The surface covered by the binder combined a helical stretch near the target's N-terminus with parts of the neighbouring strands. The target was the transcriptional antiterminator Rof from Piscirickettsiaceae, and the binder was a 122-residue nanobody, numbered here sequentially along its chain.

Target sequence: MPISCHLYDQLEVAAMRKQTVRLTFEPPHSETVFEGVITDLFSRNGEEFLKAKNGDQENLVWPLEGLVSIERLKDPK

Starting nanobody: QVQLAESGGGLVQAGGSLRLSCAASGRSISTFSMGWFRQAPGKERDFVAGIGSRGSTTYYADSVKGRFTITRDNYKNTLYLQMDSLKPEDTAVYYCKGGFFFSPDEDYGNVWGQGTLVTVSS

Predicted starting complex, target first:
Amino acid sequence: MPISCHLYDQLEVAAMRKQTVRLTFEPPHSETVFEGVITDLFSRNGEEFLKAKNGDQENLVWPLEGLVSIERLKDPK
Amino acid sequence: QVQLAESGGGLVQAGGSLRLSCAASGRSISTFSMGWFRQAPGKERDFVAGIGSRGSTTYYADSVKGRFTITRDNYKNTLYLQMDSLKPEDTAVYYCKGGFFFSPDEDYGNVWGQGTLVTVSS
């Protein structure tokens, strides 16, 4: 199932802002939540992907297929 | 190659309005996210406003929300920033940015314009 235009726009702007986000993926029985910064959106062989990082991990790649939601996080400090 | 050219900057009194333009050439702006950033003297370049490529969703920094409006005109291949109720704190060089993430083999990704100066006097 392709992600909605609205969800895709949220990814693009969050990446542009370098905003920390929480991403939720299907299916729920695998690692389904990532928190960090989206650093790139790209296509390969007709599939779409995002690249992201957090404090301990860099150059993490997920397919956009299976992305359910994005939440913008603010630092509570 | 994608090129971005900002215009419309200038000197304006507090409370006034300006509209910045960012003319794009080389590719249609309807296929990519775009945004405005600004850099005040001695500060880092900060996000001002962005617009998504597929749903045209708009986003604003808290400091400009309600005063600034980002739009795009796909026929003129131009991004706009309408700035109303300007304050001295809005003084900065304003930059247009294109986020062309789907073309890693091309030089089109992450394109910036040259900047246009906005000075808001009290």

In the starting model, the binder's CDR2 loop (S53 to T57) gathered its hydrogen bonds around target D9, while binder R54 formed a salt bridge with target E48. Binder Y59 and the framework residues F37 and F47 lay further along the helix, over target Q10, V13, M16 and R17. From CDR3, F101 reached target A15, D40 and L41. All structures and binding effects described here were computed, and however plausible, none was measured.

The first trial, Y59R in CDR2, was predicted to diminish binding. The tyrosine had rested on target Q10 and V13, but the arginine variant could not be placed with confidence. A flexible, charged chain may have been a poor substitute for a flat ring, especially near the positive target R17 and R72. The starting design was kept.

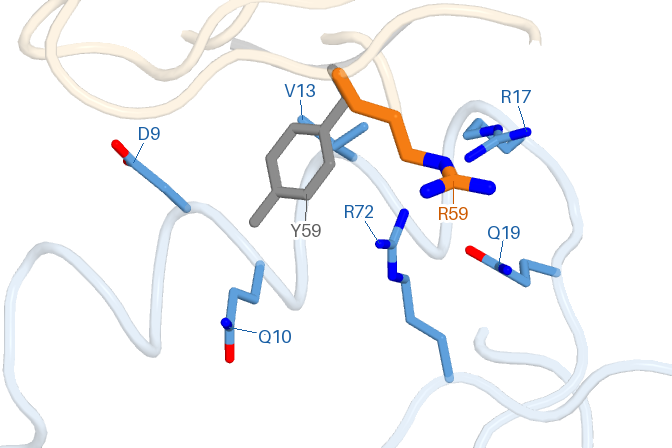
Y59R overlaid on the earlier pose near target Q10, V13, R17 and R72, with the old side chain gray, the new one orange and target residues blue. Here and below, any dashes link polar atoms that lie close in one sampled model; only those that persist from model to model count as bonds in the text.

T57S, also in CDR2, was expected to enhance affinity. Serine kept the threonine's hydrogen bonds to target H6 and D9, along with its packing against D9. The contacts therefore did not explain the gain, although they suggested that the methyl group was dispensable. T57S entered the best design so far.

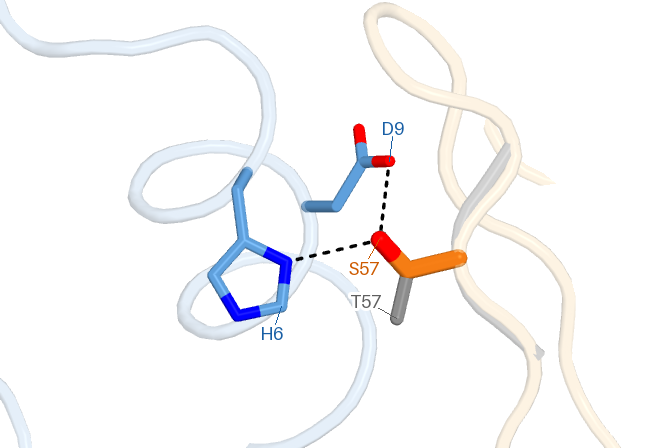
T57S beside target H6 and D9.

Trial 3 paired G52H in CDR2 with F102Q in CDR3 and was predicted to be very harmful. Binder G52 had only grazed target D9, E12 and V13, while F102 had leaned on target F42. No reliable pose emerged. Histidine may have been too large for a spot so close to the helix, but the two effects could not be separated, and neither mutation was retained.

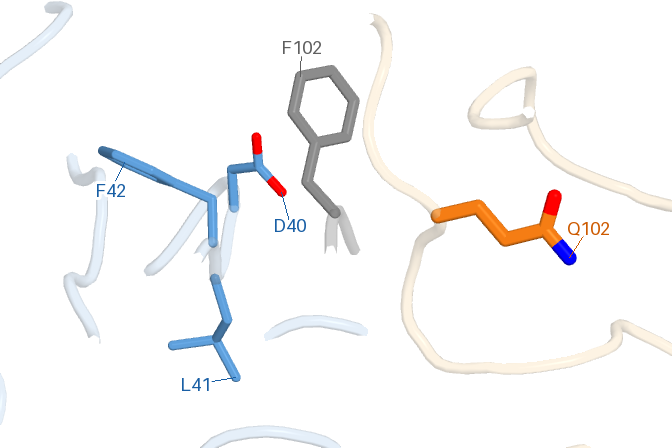
F102Q overlaid on the earlier pose, with target D40, L41 and F42.

G55A was predicted to boost binding greatly. This CDR2 position kept its backbone hydrogen bond to target D9 and gained packing against target C5. The methyl group probably supplied a small nonpolar contact, and alanine, being less flexible than glycine, may also have steadied the loop. It joined T57S in the best design so far.

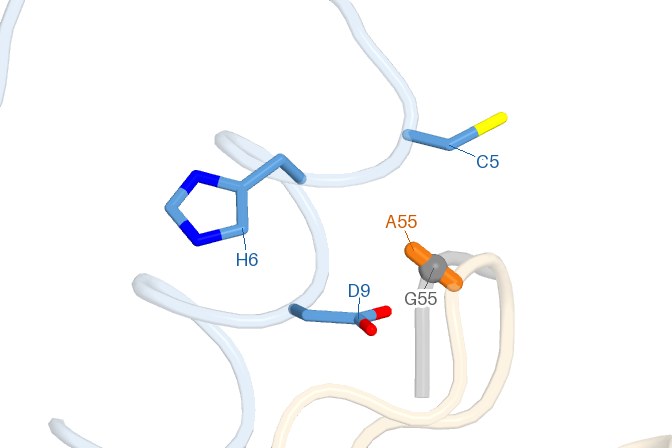
G55A with target C5, H6 and D9.

A large drop in affinity was expected from G35N/S53A, in CDR1 and CDR2 respectively. Binder G35 had just brushed target M16, whereas S53 had bonded to target D9 and E12 through its backbone and to E12 through its hydroxyl. The variant's placement was uncertain. Either removing the hydroxyl or crowding M16 could have been responsible, and the pair was dropped.

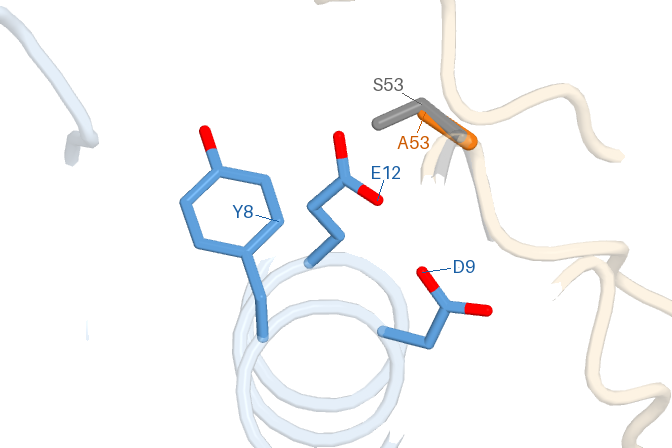
S53A overlaid on the earlier pose, near target Y8, D9 and E12.

Trial 6, S33N/R54F, was predicted to diminish binding sharply. Binder S33, in CDR1, had touched target E12. R54 had laid its long chain against target C5 and Y8, bonded to D9 through its backbone and paired its charge with E48. Phenylalanine cannot form that salt bridge, which offered a plausible explanation, but there was no dependable pose and the asparagine's share was unknown. Both were discarded.

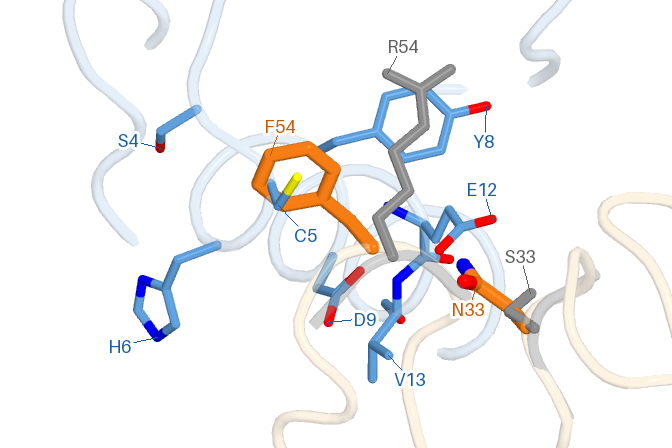
S33N and R54F overlaid on the earlier pose, with target C5, Y8, D9 and E12.

M34T in CDR1 was predicted to be harmless, though of no benefit. Methionine and threonine alike made only glancing contact with target M16. This position usually points into a nanobody's core, which would fit its small role at the interface. Methionine stayed.

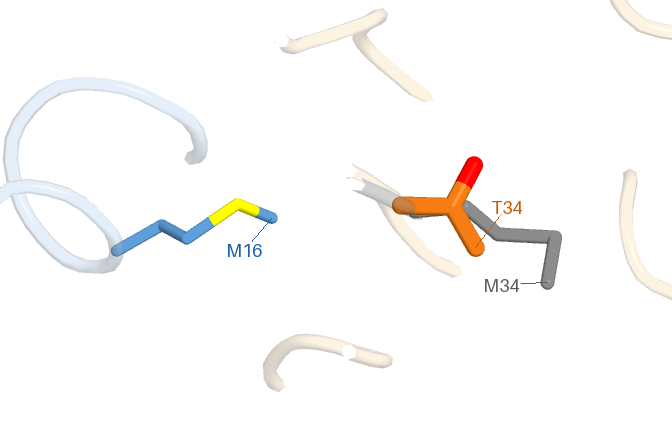
M34T near target M16.

In trial 8, S33P/F102G was expected to enhance affinity. Proline kept the serine's contact with target E12 and extended it to M16, a suitable partner for a nonpolar ring. Binder F102, which by then lay against target Y8, S43 and E48, gave way to a glycine that only skimmed D40, L41 and F42. Binder K97 in CDR3 also came to rest on target M16. Better coverage of that methionine may have helped, but neither mutation could be credited alone. Both were carried into the best design so far.

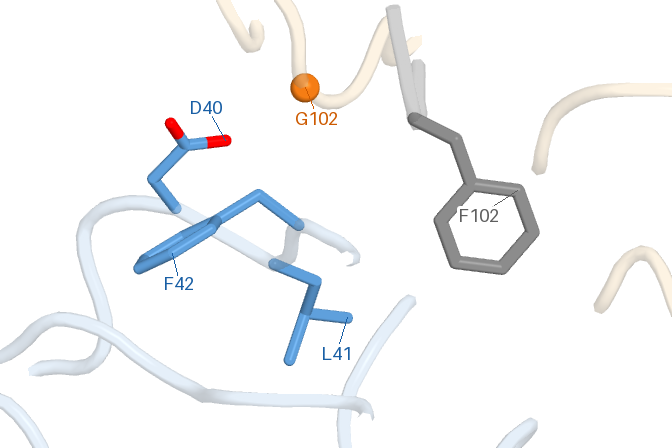
F102G with target D40, L41 and F42, the old binder overlaid on the new pose.

S56N in CDR2 was expected to leave affinity about the same. Both residues hydrogen-bonded to target D9 through the backbone, an interaction that needs no particular side chain. The mutation was not adopted.

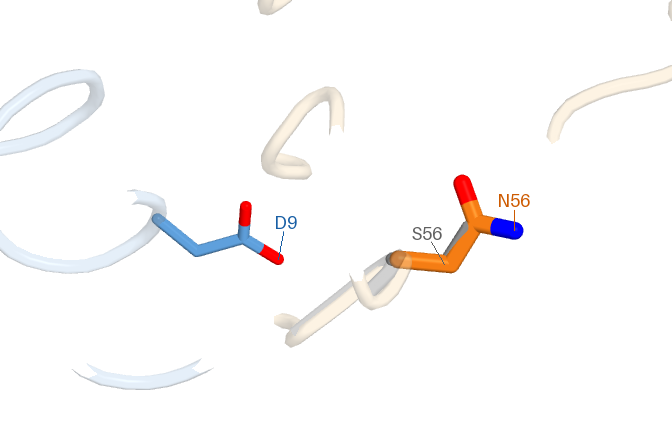
S56N beside target D9.

Trial 10, S53T/S56G, was likewise predicted to be harmless. Threonine preserved the serine's bonds to target D9 and E12, including the hydroxyl's bond to E12, and added some packing on E12. Glycine at binder position 56 still offered its backbone to D9. With the hydrogen bonds conserved and no gain predicted, both serines remained.

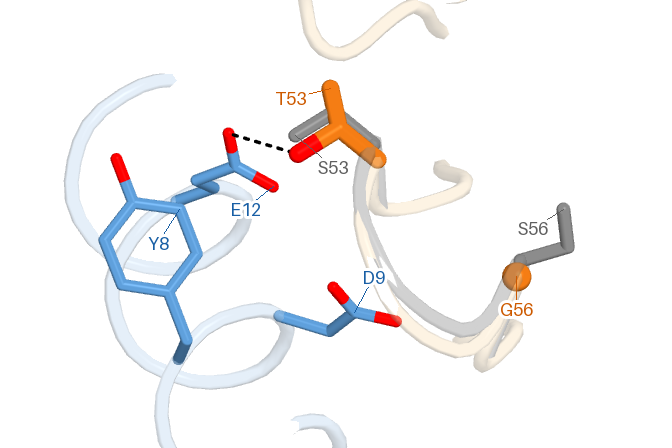
S53T and S56G with target Y8, D9 and E12.

G52V/S57N was predicted to be severely harmful. It put a branched side chain where binder G52 had skirted target D9, E12 and V13, and an amide where S57 had bonded to target H6 and D9. The complex could not be modelled with confidence. Both substitutions tried at position 52 had now accompanied large predicted losses, suggesting little room there, although neither was tested alone. The pair was set aside.

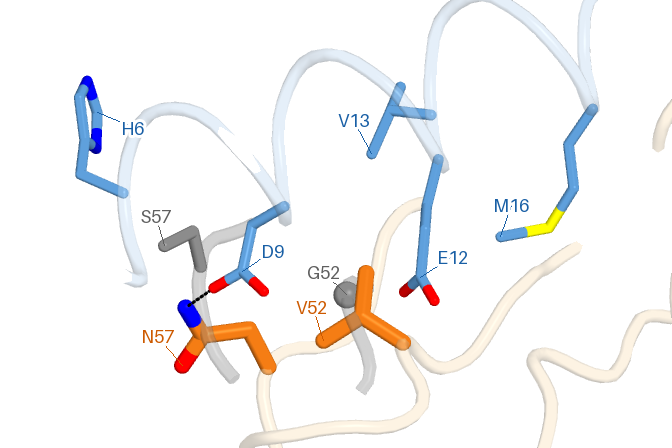
G52V and S57N among target H6, D9, E12 and V13.

Trial 12 combined Y59W with G99P in CDR3 and was expected to reduce affinity substantially. In the best design so far, Y59 covered target D9, Q10 and V13 and hydrogen-bonded to the backbone of Q10. Tryptophan still covered Q10 and V13 but lost that bond and the D9 contact. Proline pressed on target M16, which glycine had hardly reached, and binder F101 gained contact with target A15 and D40. The missing bond or a constrained CDR3 backbone may have outweighed the extra packing. Neither mutation was kept.

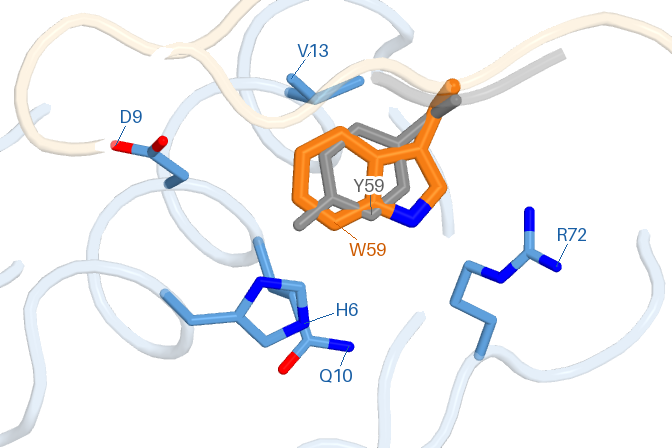
Y59W with target D9, Q10 and V13.

For Y108D in CDR3, little change in binding was predicted. The tyrosine had lain against target A15, while the aspartate found no lasting partner. Binder K97 also left target M16, and F101 moved onto it. The A15 contact thus seemed dispensable, or the rearrangement made up for it. Tyrosine was retained.

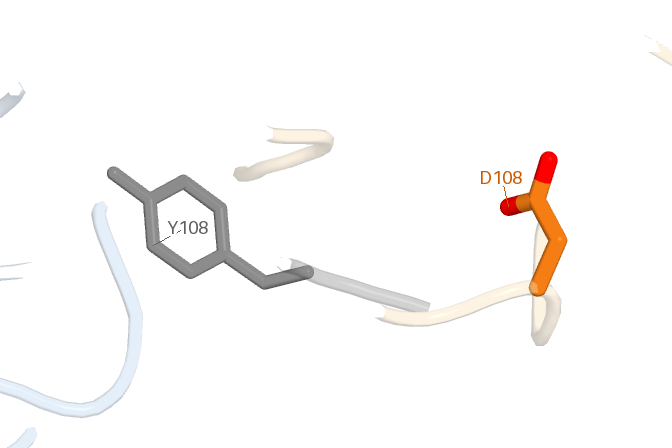
Y108D, the old binder overlaid on the new pose, with no target residue close enough to be drawn.

S53Y was predicted to diminish binding drastically. The tyrosine kept the backbone bond to target D9 and lay against E12, but the serine's hydrogen bonds to E12 were gone. Tyrosine's hydroxyl sits at the far end of a bulky ring, probably beyond the spot where the carboxylate could use it. Together with the alanine and threonine variants, this pointed to a need for a short hydroxyl-bearing side chain. S53 stayed.

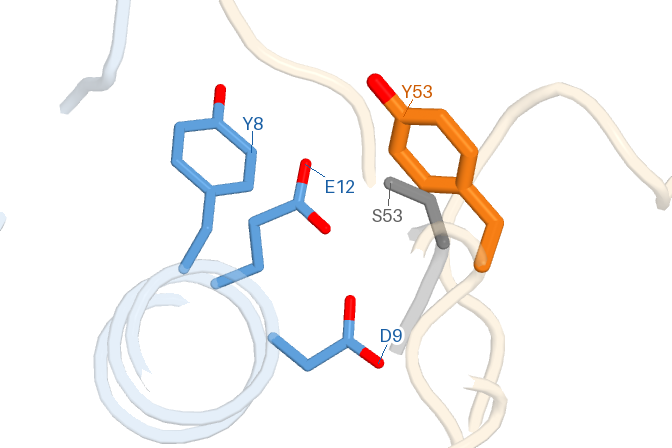
S53Y near target Y8, D9 and E12.

Trial 15, F101S in CDR3, was predicted to be harmless. The ring had most recently sat on target E12 and L41, whereas serine made only faint contact with T39 and D40. Neighbouring binder F100 settled onto target M16 and may have compensated. The loop seemed able to trade one contact for another, but the best design so far kept F101.

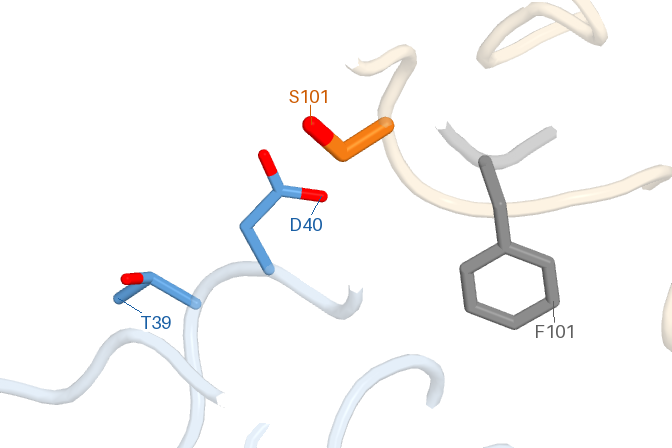
F101S with target T39 and D40, the old binder overlaid on the new pose.

S56T/Y59N was expected to reduce affinity greatly. Threonine added hydrogen bonds with target C5, H6 and D9. Asparagine kept contact with target V13 and reached R17 and R72, bonding to R17, but gave up the tyrosine's hold on D9 and Q10. Binder S57 gained a bond to the target H6 backbone while losing its side-chain bond to D9, and the contacts of binder A55 with target C5 and binder K97 with target M16 disappeared. The new polar bonds apparently could not replace the old arrangement. The loss could not be assigned to either mutation, and both were dropped.

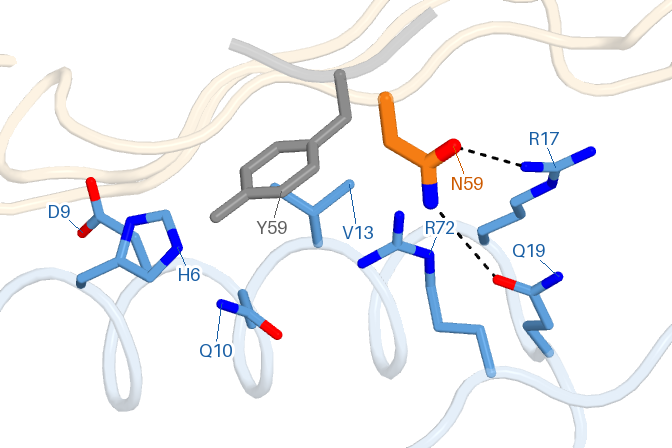
Y59N with target Q10, V13, R17 and R72.

G35D in CDR1 was predicted to be harmful. Aspartate pushed against target M16, which glycine had scarcely met, and the binder shifted. Binder F101 gained target A15 and M16, and binder E106 formed a salt bridge with target K51. However, binder F37, F47 and Y59 lost their contacts with target M16, V13 and D9, respectively. A polar side chain beside the methionine probably disturbed the fit along the helix, as may also have happened with G35N. Glycine was kept.

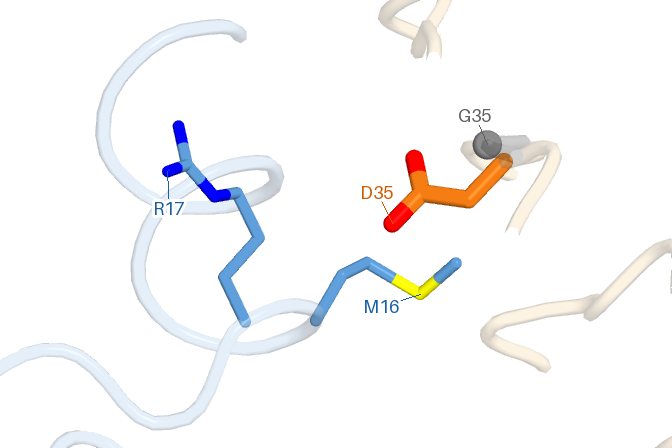
G35D beside target M16 and R17.

The best design overall was the one from trial 8, carrying S33P/G55A/T57S/F102G. It was predicted to bind far better than the starting nanobody, with moderate confidence in the modelled interface.

Final nanobody: QVQLAESGGGLVQAGGSLRLSCAASGRSISTFPMGWFRQAPGKERDFVAGIGSRASSTYYADSVKGRFTITRDNYKNTLYLQMDSLKPEDTAVYYCKGGFFGSPDEDYGNVWGQGTLVTVSS

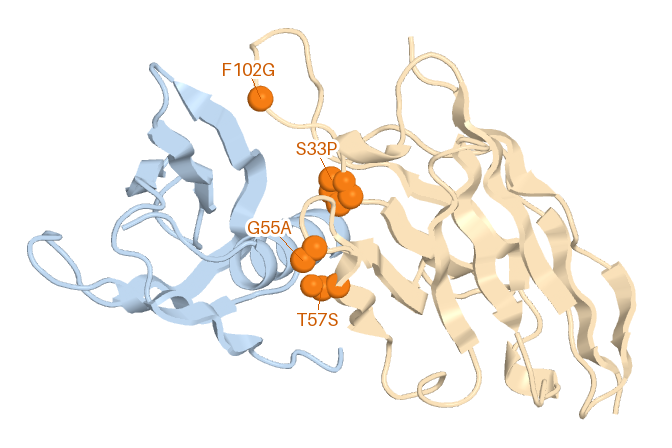
The whole final complex, with the target pale blue, the binder pale orange and the side chains that differ from the start as orange spheres.

Taken together, the predictions favored a compact CDR2 wrapped around target D9, held largely by backbone hydrogen bonds. They favored serine or threonine at binder position 53 for target E12, alanine at 55 against target C5, and serine at 57 for target H6 and D9. Arginine at 54 suited the nonpolar C5 and Y8 and the acidic E48 of the target, though its only replacement came in a pair. Further along the helix, the favored design had tyrosine at 59 over target Q10 and V13, with F37, F47, P33 and K97 together covering target V13, M16 and R17.

Binder positions 34, 56, 101 and 108 tolerated some change, and position 102 did not need its ring when P33 was present. The predictions argued against bulk at 53, against replacing Y59, and against aspartate at 35. Less certainly, they discouraged any side chain at 52. Above all, they favored small additions that preserved the fit along the target's helix over new contacts made at its expense.